An arginine near the C-terminus of RelE, an addiction module toxin from Pseudomonadota, sat amid the loops of the starting antibody Fv, touched by both the heavy and light chains. Nothing here was made or tested, so all structures and binding effects are predictions.

Target sequence: MARVEWTKHALKQLKSIPGNYRKAISEKISMLQRYPALVANLDIKKMAGGEGEFRMRVGDYRVIYRIENGEPVVITIQRIARRTSTTY

Starting design: VH: QVQLQQPGAELVRPGASVKLSCKASGYTFDFYAMNWFKQRPDQGLEWIGRIFTDDGDTHYNQKFKDKAILTVDRSSSTAYMQLSSLTSEDSAVYYCTREDLEPGSIDALDYWGQGTSVTVSS VL: DVVMTQTPLSLPVSLGDQASISCRSSQTLVNSYGDTVLHWYLQKPGQSPKLLIYKVSNRYSGVPDRFSGSGSGTDFTLKISRVEAEDLGVYFCSQGLKAPLTFGGGTKLEIK

Predicted complex (target, then binder):
């Protein structure tokens, strides 16, 4: 079971996100915390050029995180980005 | 000081391909998407597409989906657009411009490169 | 596609005049966050576009207060209270609500 940590920046970003989207993001992070058990059900891509950096897509948002292996595994939520305000 | 550096001009032959570069500096590359636009003389701006610089995901204008390929190199903070099967209709100025992905941002294209003038001639 | 229609196409002025540019969208531009994603850009001769006004009425950093934006629904206006020589060029409105991103055809601000 991984320990989840948050940067100050990521926490500030989360608070600026509407409540229903915050709930969705928190639920997906809880699934991510059960690494590796539920990872296959998550929309995750490894970031280019960065070792241990990943992007998880949650609706209109992208959660950028880093994994550090160890006991426990540590997942640090680095930032939350918007995919865009543009509808497709 | 934000900069999006583009080469000023490219001269290419019909049927060839060209790869246009957009080198970013003065900001965190991963925090912005890169958009590309086409502008022909006395015409408006046409959106070609965007690329998310952190994971390489792309959105294309359907008009350009078989013409343009967007890529990034995060290690050099450089975005690329490859245009293929060039015709005279592809002669234009091509701009890169950044899009802030911060929640609550301005949602506008706040900085533009100087543009690359592509001329397709035999 | 969302169509952006600007009037006039050309706007001759004397320096010091007030200028007013109209932009109409084919649909409303309000996103799920409640923002109206309508922006104004200026392209001076031989230059790339520069952001002036974002989300209808907000001046971008460094833009003089003689520029103001207004509007709602599908009708938007950019005003320049006292035109200066540095204001000459082509003005574009744009929408960021729906892909493809679209711009108006432009309004050329020029000296009489």
């Amino acid at each position: 079971m991984a320990r989840v940590e948050w940067t100050k920046h990521a926490l500030k970003q989360l608070k600026s996100i509407p409540g229903n989207y915050r709930k969705a993001i928190s639920e997906k992070i809880s699934m991510l915390q059960r690494y590796p058990a539920l990872v296959a059900n998550l929309d995750i891509k490894k970031m280019a050029g960065g070792e241990g950096e990943f992007r998880m897509r949650v609706g209109d948002y992208r959660v950028i995180y880093r994994i550090e292996n160890g006991e426990p595994v540590v997942i640090t939520i680095q930032r939350i980005a918007r995919r865009t305000s543009t509808t497709y | 000081q934000v900069q999006l550096q583009q080469p000023g001009a490219e001269l290419v032959r019909p049927g060839a391909s060209v790869k246009l570069s957009c080198k970013a500096s003065g900001y965190t590359f991963d925090f912005y998407a890169m958009n590309w636009f086409k502008q022909r003389p006395d015409q408006g701006l046409e959106w070609i597409g965007r690329i998310f610089t952190d994971d390489g995901d792309t959105h294309y204008n359907q008009k350009f989906k078989d013409k343009a390929i967007l890529t990034v190199d995060r290690s050099s903070s450089t975005a690329y657009m490859q245009l293929s099967s060039l015709t005279s209709e592809d002669s234009a100025v091509y701009y890169c411009t950044r899009e802030d992905l911060e929640p609550g941002s301005i949602d506008a294209l706040d900085y533009w490169g100087q543009g690359t003038s592509v001329t397709v001639s035999s | 596609d969302v169509v952006m229609t600007q009037t006039p196409l050309s706007l001759p002025v004397s320096l010091g005049d007030q200028a007013s540019i109209s932009c109409r969208s084919s649909q409303t531009l309000v996103n799920s966050y409640g923002d109206t994603v309508l922006h104004w850009y200026l392209q001076k001769p031989g230059q790339s576009p520069k952001l002036l006004i974002y989300k209808v009425s907000n001046r971008y950093s460094g833009v003089p207060d003689r520029f103001s934006g207004s509007g709602s629904g599908t009708d938007f206006t950019l005003k320049i209270s006292r035109v200066e020589a540095e204001d000459l060029g082509v003005y574009f409105c744009s929408q960021g609500l729906k892909a493809p991103l679209t711009f108006g055809g432009g309004t050329k601000l020029e000296i009489k």

That arginine was target Arg82. Numbering runs sequentially along each chain rather than by an antibody scheme.

## Trial 1: heavy 55

Heavy Asp55 to Ala changed a CDR-H2 residue that lay against target Lys45 and formed a salt bridge with Arg55. The variant showed poorer predicted binding than the starting design. No reliable binding mode emerged, but the acid probably mattered for offsetting this basic patch.

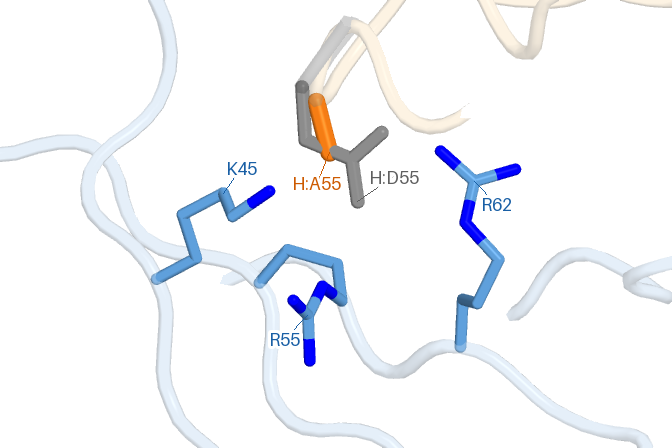
Heavy Asp55 to Ala, overlaid on the earlier pose near target Lys45, Arg55 and Arg62, with the old side chain gray, the new one orange and the target blue. Throughout, dashed lines are the polar contacts of just the one model drawn; the discussion ignores those that don't recur across predictions.

## Trial 2: heavy 99 and 103

Heavy Glu99 to Ala and heavy Pro103 to Gly both fell in CDR-H3. Glu99 had hydrogen-bonded to target Thr84, and Pro103 had rested on Ile17 and Ile80. With these mutations in place, the model suggested that the binder underperformed the starting design. Its placement was uncertain; lost polar contact, lost nonpolar surface or a floppier loop could each have contributed.

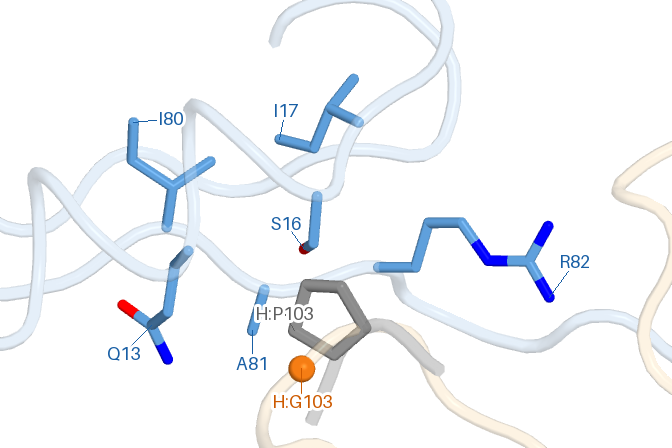
Heavy Pro103 to Gly near target Ile17, Ile80 and Arg82.

## Trial 3: light 33

Light Tyr33 to Ile replaced a CDR-L1 ring that touched target Pro18, Tyr61 and Arg82 and hydrogen-bonded to Tyr61. Relative to the starting design, the computed interaction was neither clearly stronger nor weaker, and the mutation was not kept. Ile33 retained only the Pro18 contact, suggesting that the ring and its hydrogen bond were dispensable in this setting.

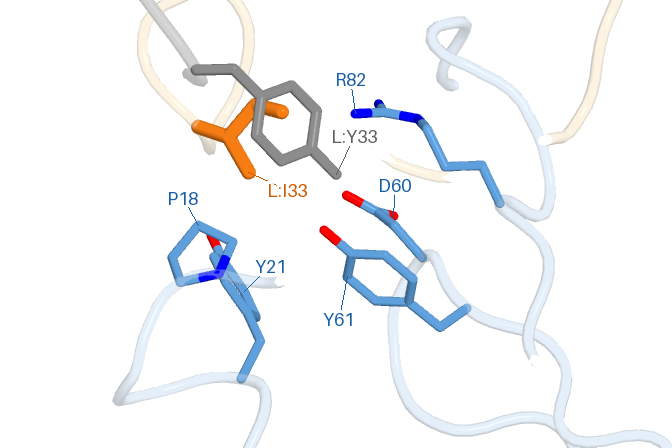
Light Tyr33 to Ile near target Pro18, Tyr61 and Arg82.

## Trial 4: light 31

Light Asn31 to Pro altered a CDR-L1 residue that only grazed target Ser85. The variant showed poorer predicted binding than the starting design and had no dependable pose. So faint a contact hardly explained this; proline may have distorted the loop.

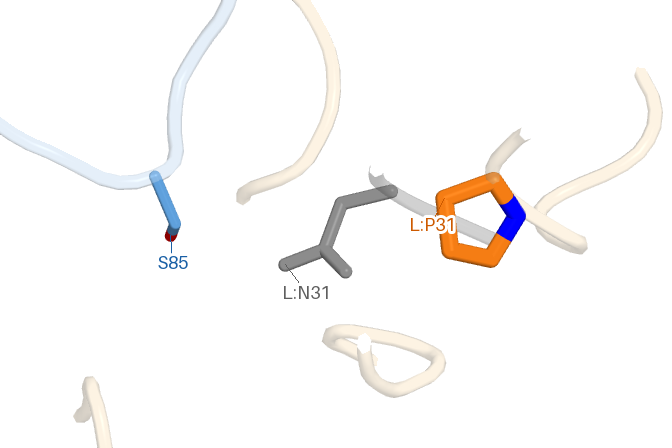
Light Asn31 to Pro, overlaid on the earlier pose beside target Ser85.

## Trial 5: heavy 31 and 103

Heavy Phe31 to Arg was paired with heavy Pro103 to Val. Phe31, in CDR-H1, had leaned on target Arg79, and Pro103 on Ile17 and Ile80. With both in place, the binder was predicted to outbind the starting design, and it became the best design so far.

Val103 nestled among target Gln13, Ile17, Tyr61, Ile80, Ala81 and Arg82, with backbone hydrogen bonds to Gln13 and Ile80. Unlike proline, valine has a backbone NH to donate, which plausibly helped. Arg31 stayed against Arg79 despite their like charges. Neither mutation was tried alone, so the credit could not be divided.

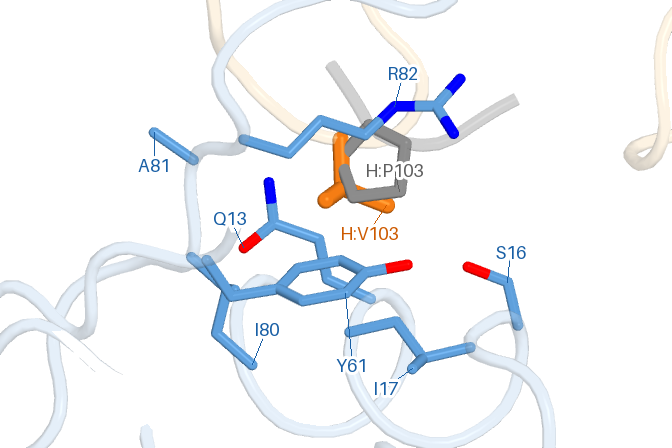
Heavy Pro103 to Val among target Gln13, Ile17, Tyr61 and Ile80.

## Trial 6: heavy 30 and light 97

Heavy Asp30 to Ser came with light Leu97 to Ile. Asp30 had touched target Met47 and Ala48, hydrogen-bonding to the latter's backbone, while Leu97 in CDR-L3 paired backbones with Thr87. Relative to the best design so far, the modelled interaction was weaker. Ile97 kept its bond, but Ser30 scarcely reached the target, and heavy Asp54 lost its salt bridge to target Arg62. Those losses were a possible cause.

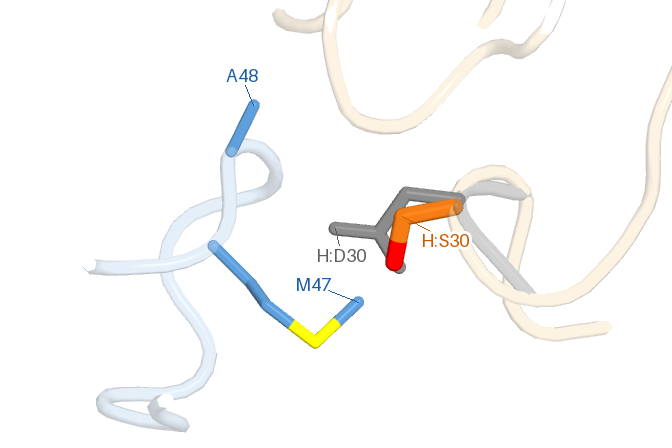
Heavy Asp30 to Ser near target Met47 and Ala48, with the old binder overlaid on the new pose.

## Trial 7: heavy 52

Heavy Phe52 to Gly removed a CDR-H2 ring that lay against target Arg83. The variant showed better predicted binding and became the best design so far. Gly52 made no lasting contact, but heavy Glu99 gained a hydrogen bond to the target Ser85 backbone, and heavy Leu101 met Thr84. Removing the bulk may have let the target's tail settle against CDR-H3.

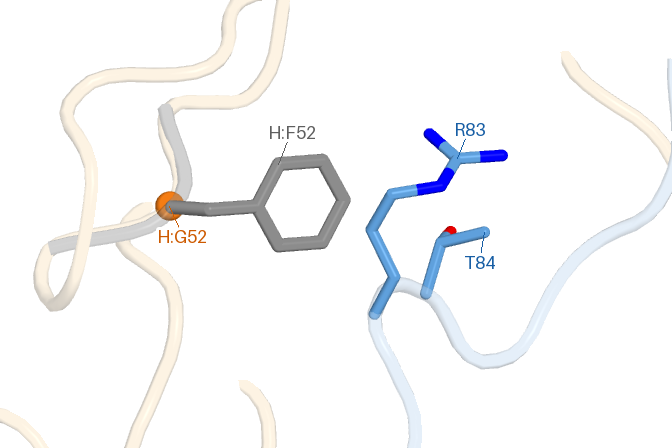
Heavy Phe52 to Gly near target Arg83 and Thr84.

## Trial 8: heavy 102 and light 33

Heavy Glu102 to Ser was combined with light Tyr33 to Phe. Glu102 had formed a salt bridge with target Arg79 and a hydrogen bond with His9; Tyr33 had touched Ser16, Ile17 and Arg82 and bonded to Tyr61. With this pair, the binder was predicted to fall far below the best design so far. It docked differently, Ser102 brushing target Ile44, Lys45 and Lys46, and Phe33 meeting Phe54. Since Tyr33 had been replaceable in trial 3, the lost acid was the likelier, though unproven, cause.

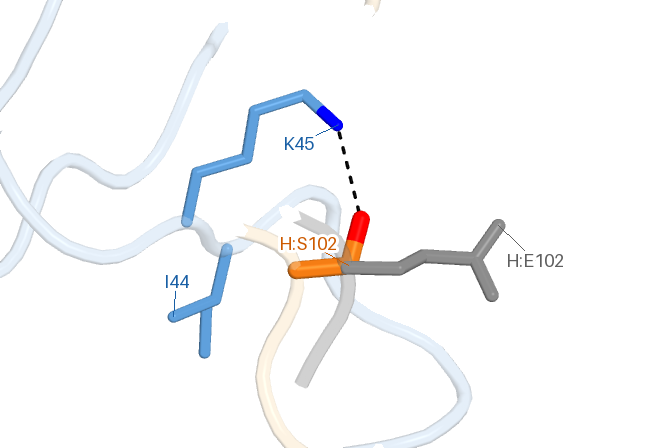
Heavy Glu102 to Ser near target Ile44 and Lys45, with the old binder overlaid on the new pose.

## Trial 9: heavy 30 and 50

Heavy Asp30 to Leu accompanied heavy Arg50 to Thr. Asp30 had hydrogen-bonded to the target Ala48 backbone, and Arg50 in CDR-H2 to Thr84 and Thr86. Relative to the best design so far, the computed interaction was far weaker, with no trustworthy pose. Leucine has no polar side chain and threonine lacks arginine's reach, so both anchors may have failed.

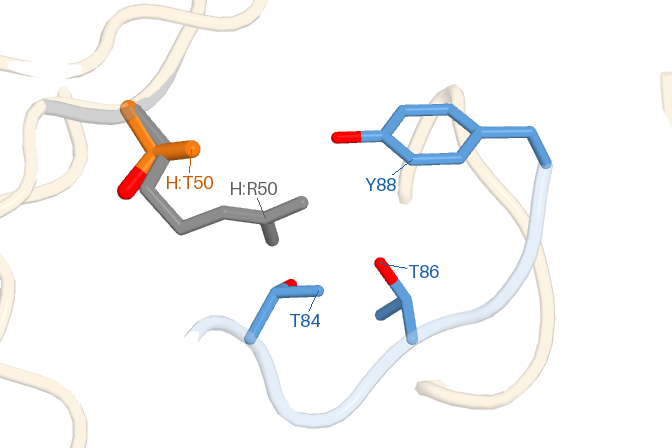
Heavy Arg50 to Thr, overlaid on the earlier pose near target Thr84, Thr86 and Tyr88.

## Trial 10: heavy 50 and light 33

Heavy Arg50 to Glu and light Tyr33 to Leu changed residues that hydrogen-bonded to target Thr84 and Thr86, and to Tyr61, respectively. The variant showed poorer predicted binding than the best design so far. Glu50 kept Thr84 and gained a salt bridge to Arg83, but lost Thr86, while Leu33 only skimmed Ser16. Light Leu97 also lost its backbone bond to target Thr87. The new charge pair apparently could not offset these losses.

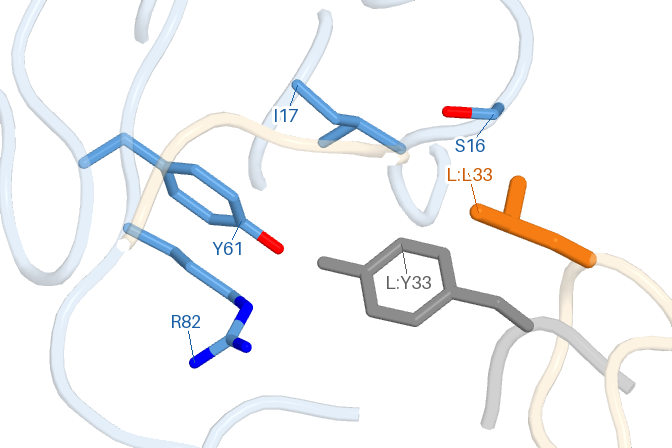
Light Tyr33 to Leu near target Ser16, Ile17, Tyr61 and Arg82.

## Trial 11: light 33 and 97

Light Tyr33 to Asn was joined by light Leu97 to Gln. Tyr33 had contacted target Ser16, Ile17, Tyr61 and Arg82, and the Leu97 backbone had bonded to Thr87. With both in place, the binder was expected to underperform the best design so far. Gln97 preserved the backbone pairing, whereas Asn33 made only glancing contact with Pro18 and Arg82. Asparagine may have been too short and polar to cover this surface, though Gln97 could also have contributed.

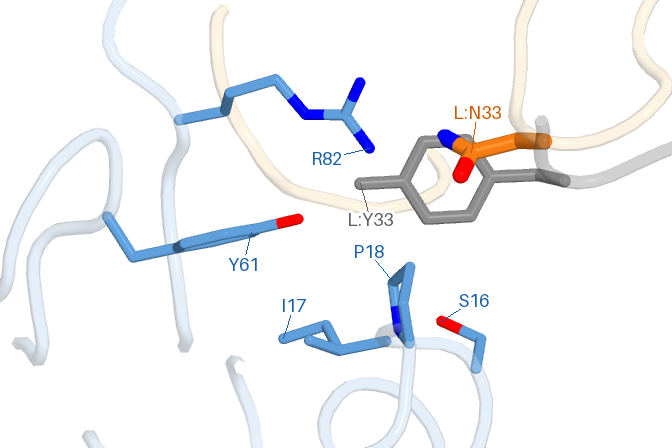
Light Tyr33 to Asn near target Pro18, Tyr61 and Arg82.

## Trial 12: heavy 107 and light 98

Heavy Asp107 to Asn was made with light Lys98 to Glu. Asp107, in CDR-H3, had formed a salt bridge with target Arg82 and touched Ser85; Lys98 lay at the fringe of Thr86 and Thr87. Relative to the best design so far, the predicted interaction was far weaker. Glu98 remained peripheral, and Asn107 merely brushed Thr84. Losing the charge partner for Arg82 was the likeliest reason, although it was not isolated.

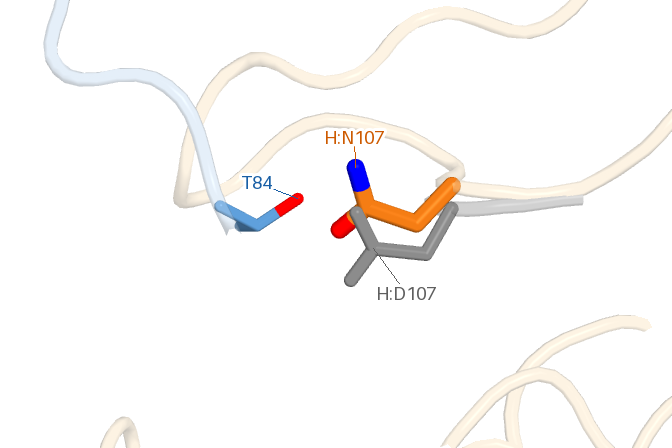
Heavy Asp107 to Asn near target Thr84, with the old binder overlaid on the new pose.

## Trial 13: heavy 58 and light 99

Heavy Thr58 to Tyr came with light Ala99 to Gly. Thr58 had no persistent target contact, and Ala99 paired backbones with target Thr87. The variant showed better predicted binding and became the best design so far. Tyr58 stayed off the target, and Gly99 kept the backbone bond. Heavy Trp47 and Arg50 now met target Tyr88, and heavy Asp57 met Arg83, while some other contacts faded. Any benefit seemed indirect, and the contacts did not reveal which mutation supplied it.

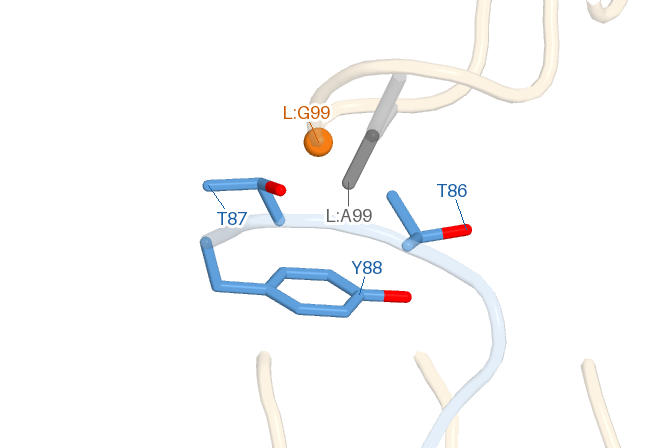
Light Ala99 to Gly beside target Thr86, Thr87 and Tyr88.

## Trial 14: light 33 and 101

Light Tyr33 to Arg was paired with light Leu101 to Phe. Tyr33 had touched target Ser16 and Pro18 and bonded to Tyr61; Leu101, in CDR-L3, had rested on Thr86. With these mutations, the binder was predicted to outbind the best design so far, and replaced it.

The pose shifted. Arg33 kept the Ser16 contact and Tyr61 bond despite nearing the like-charged Arg82, and Phe101 lay against Thr87. Heavy Arg50 gained a bond to the target Thr84 backbone, while heavy Asp30 lost its bond to Ala48. Arginine's reach and the larger ring may both have suited the new fit.

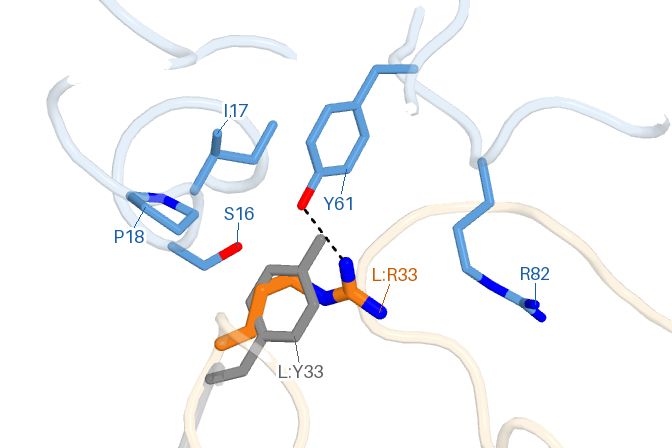
Light Tyr33 to Arg near target Ser16, Tyr61 and Arg82.

## Trial 15: heavy 101 and 103

Heavy Leu101 to Gly was combined with heavy Val103 to Glu. Leu101 had touched target Arg82 and Thr84 and paired backbones with Arg82, while Val103 filled the space by Ile17, Tyr61 and Ile80. Relative to the best design so far, the modelled interaction was far weaker, and no convincing pose was found. Stripping one nonpolar side chain and putting charge in a largely hydrophobic pocket probably unseated CDR-H3.

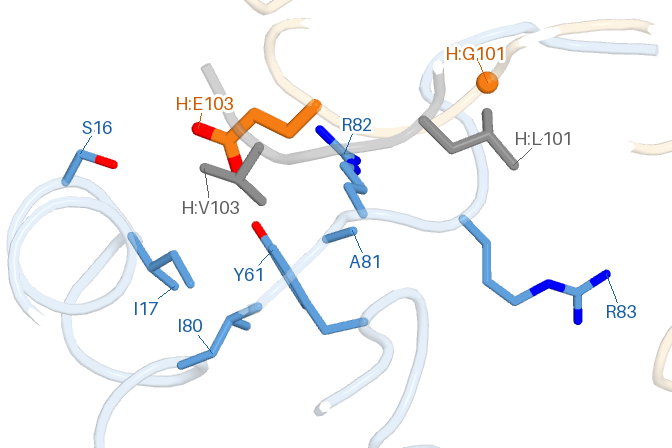
Heavy Val103 to Glu and heavy Leu101 to Gly near target Ile17, Tyr61, Ile80 and Arg82.

## The resulting design

The best design overall came from trial 14, with a confidently modelled interface and far better predicted binding than the start. It carried heavy Arg31, Gly52, Tyr58 and Val103, and light Arg33, Gly99 and Phe101.

Final design: VH: QVQLQQPGAELVRPGASVKLSCKASGYTFDRYAMNWFKQRPDQGLEWIGRIGTDDGDYHYNQKFKDKAILTVDRSSSTAYMQLSSLTSEDSAVYYCTREDLEVGSIDALDYWGQGTSVTVSS VL: DVVMTQTPLSLPVSLGDQASISCRSSQTLVNSRGDTVLHWYLQKPGQSPKLLIYKVSNRYSGVPDRFSGSGSGTDFTLKISRVEAEDLGVYFCSQGLKGPFTFGGGTKLEIK

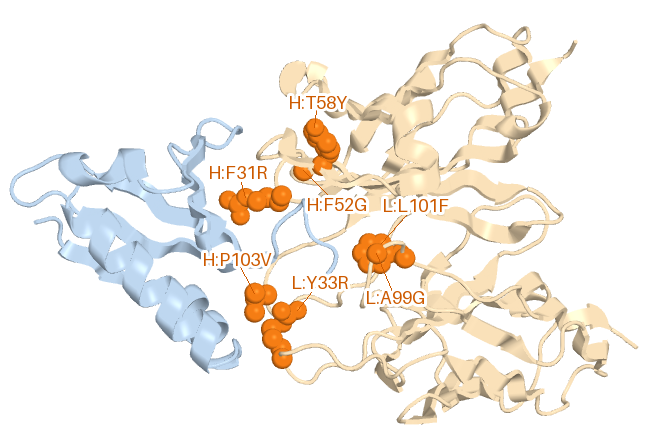
The final complex, with the target pale blue, the binder pale orange and side chains that differ from the start as orange spheres.

## What the target wanted

The predictions favored acids facing the target's basic surface: heavy Glu99 and Asp107 at Arg82, heavy Glu102 at Arg79, and heavy Asp54, Asp55 and Asp57 across Lys45, Arg55, Arg57 and Arg62. They also favored nonpolar heavy Leu101 and Val103, whose backbones paired with target Arg82 and Ile80, with the valine seated by Ile17 and Tyr61.

Along the target's tail, the preferred combination was a long hydrogen-bond donor at heavy 50, glycine at heavy 52 and a ring at light 101. At light 33, the preferred designs had tyrosine or arginine reaching target Tyr61, although isoleucine was tolerated early on.

The predictions argued against neutralizing heavy Asp55 and against proline at light 31. With less certainty, because the mutations came in pairs, they also disfavored removing the CDR-H3 acids, replacing heavy Asp30 or Arg50, shrinking heavy Leu101, and putting glycine or an acid at heavy 103.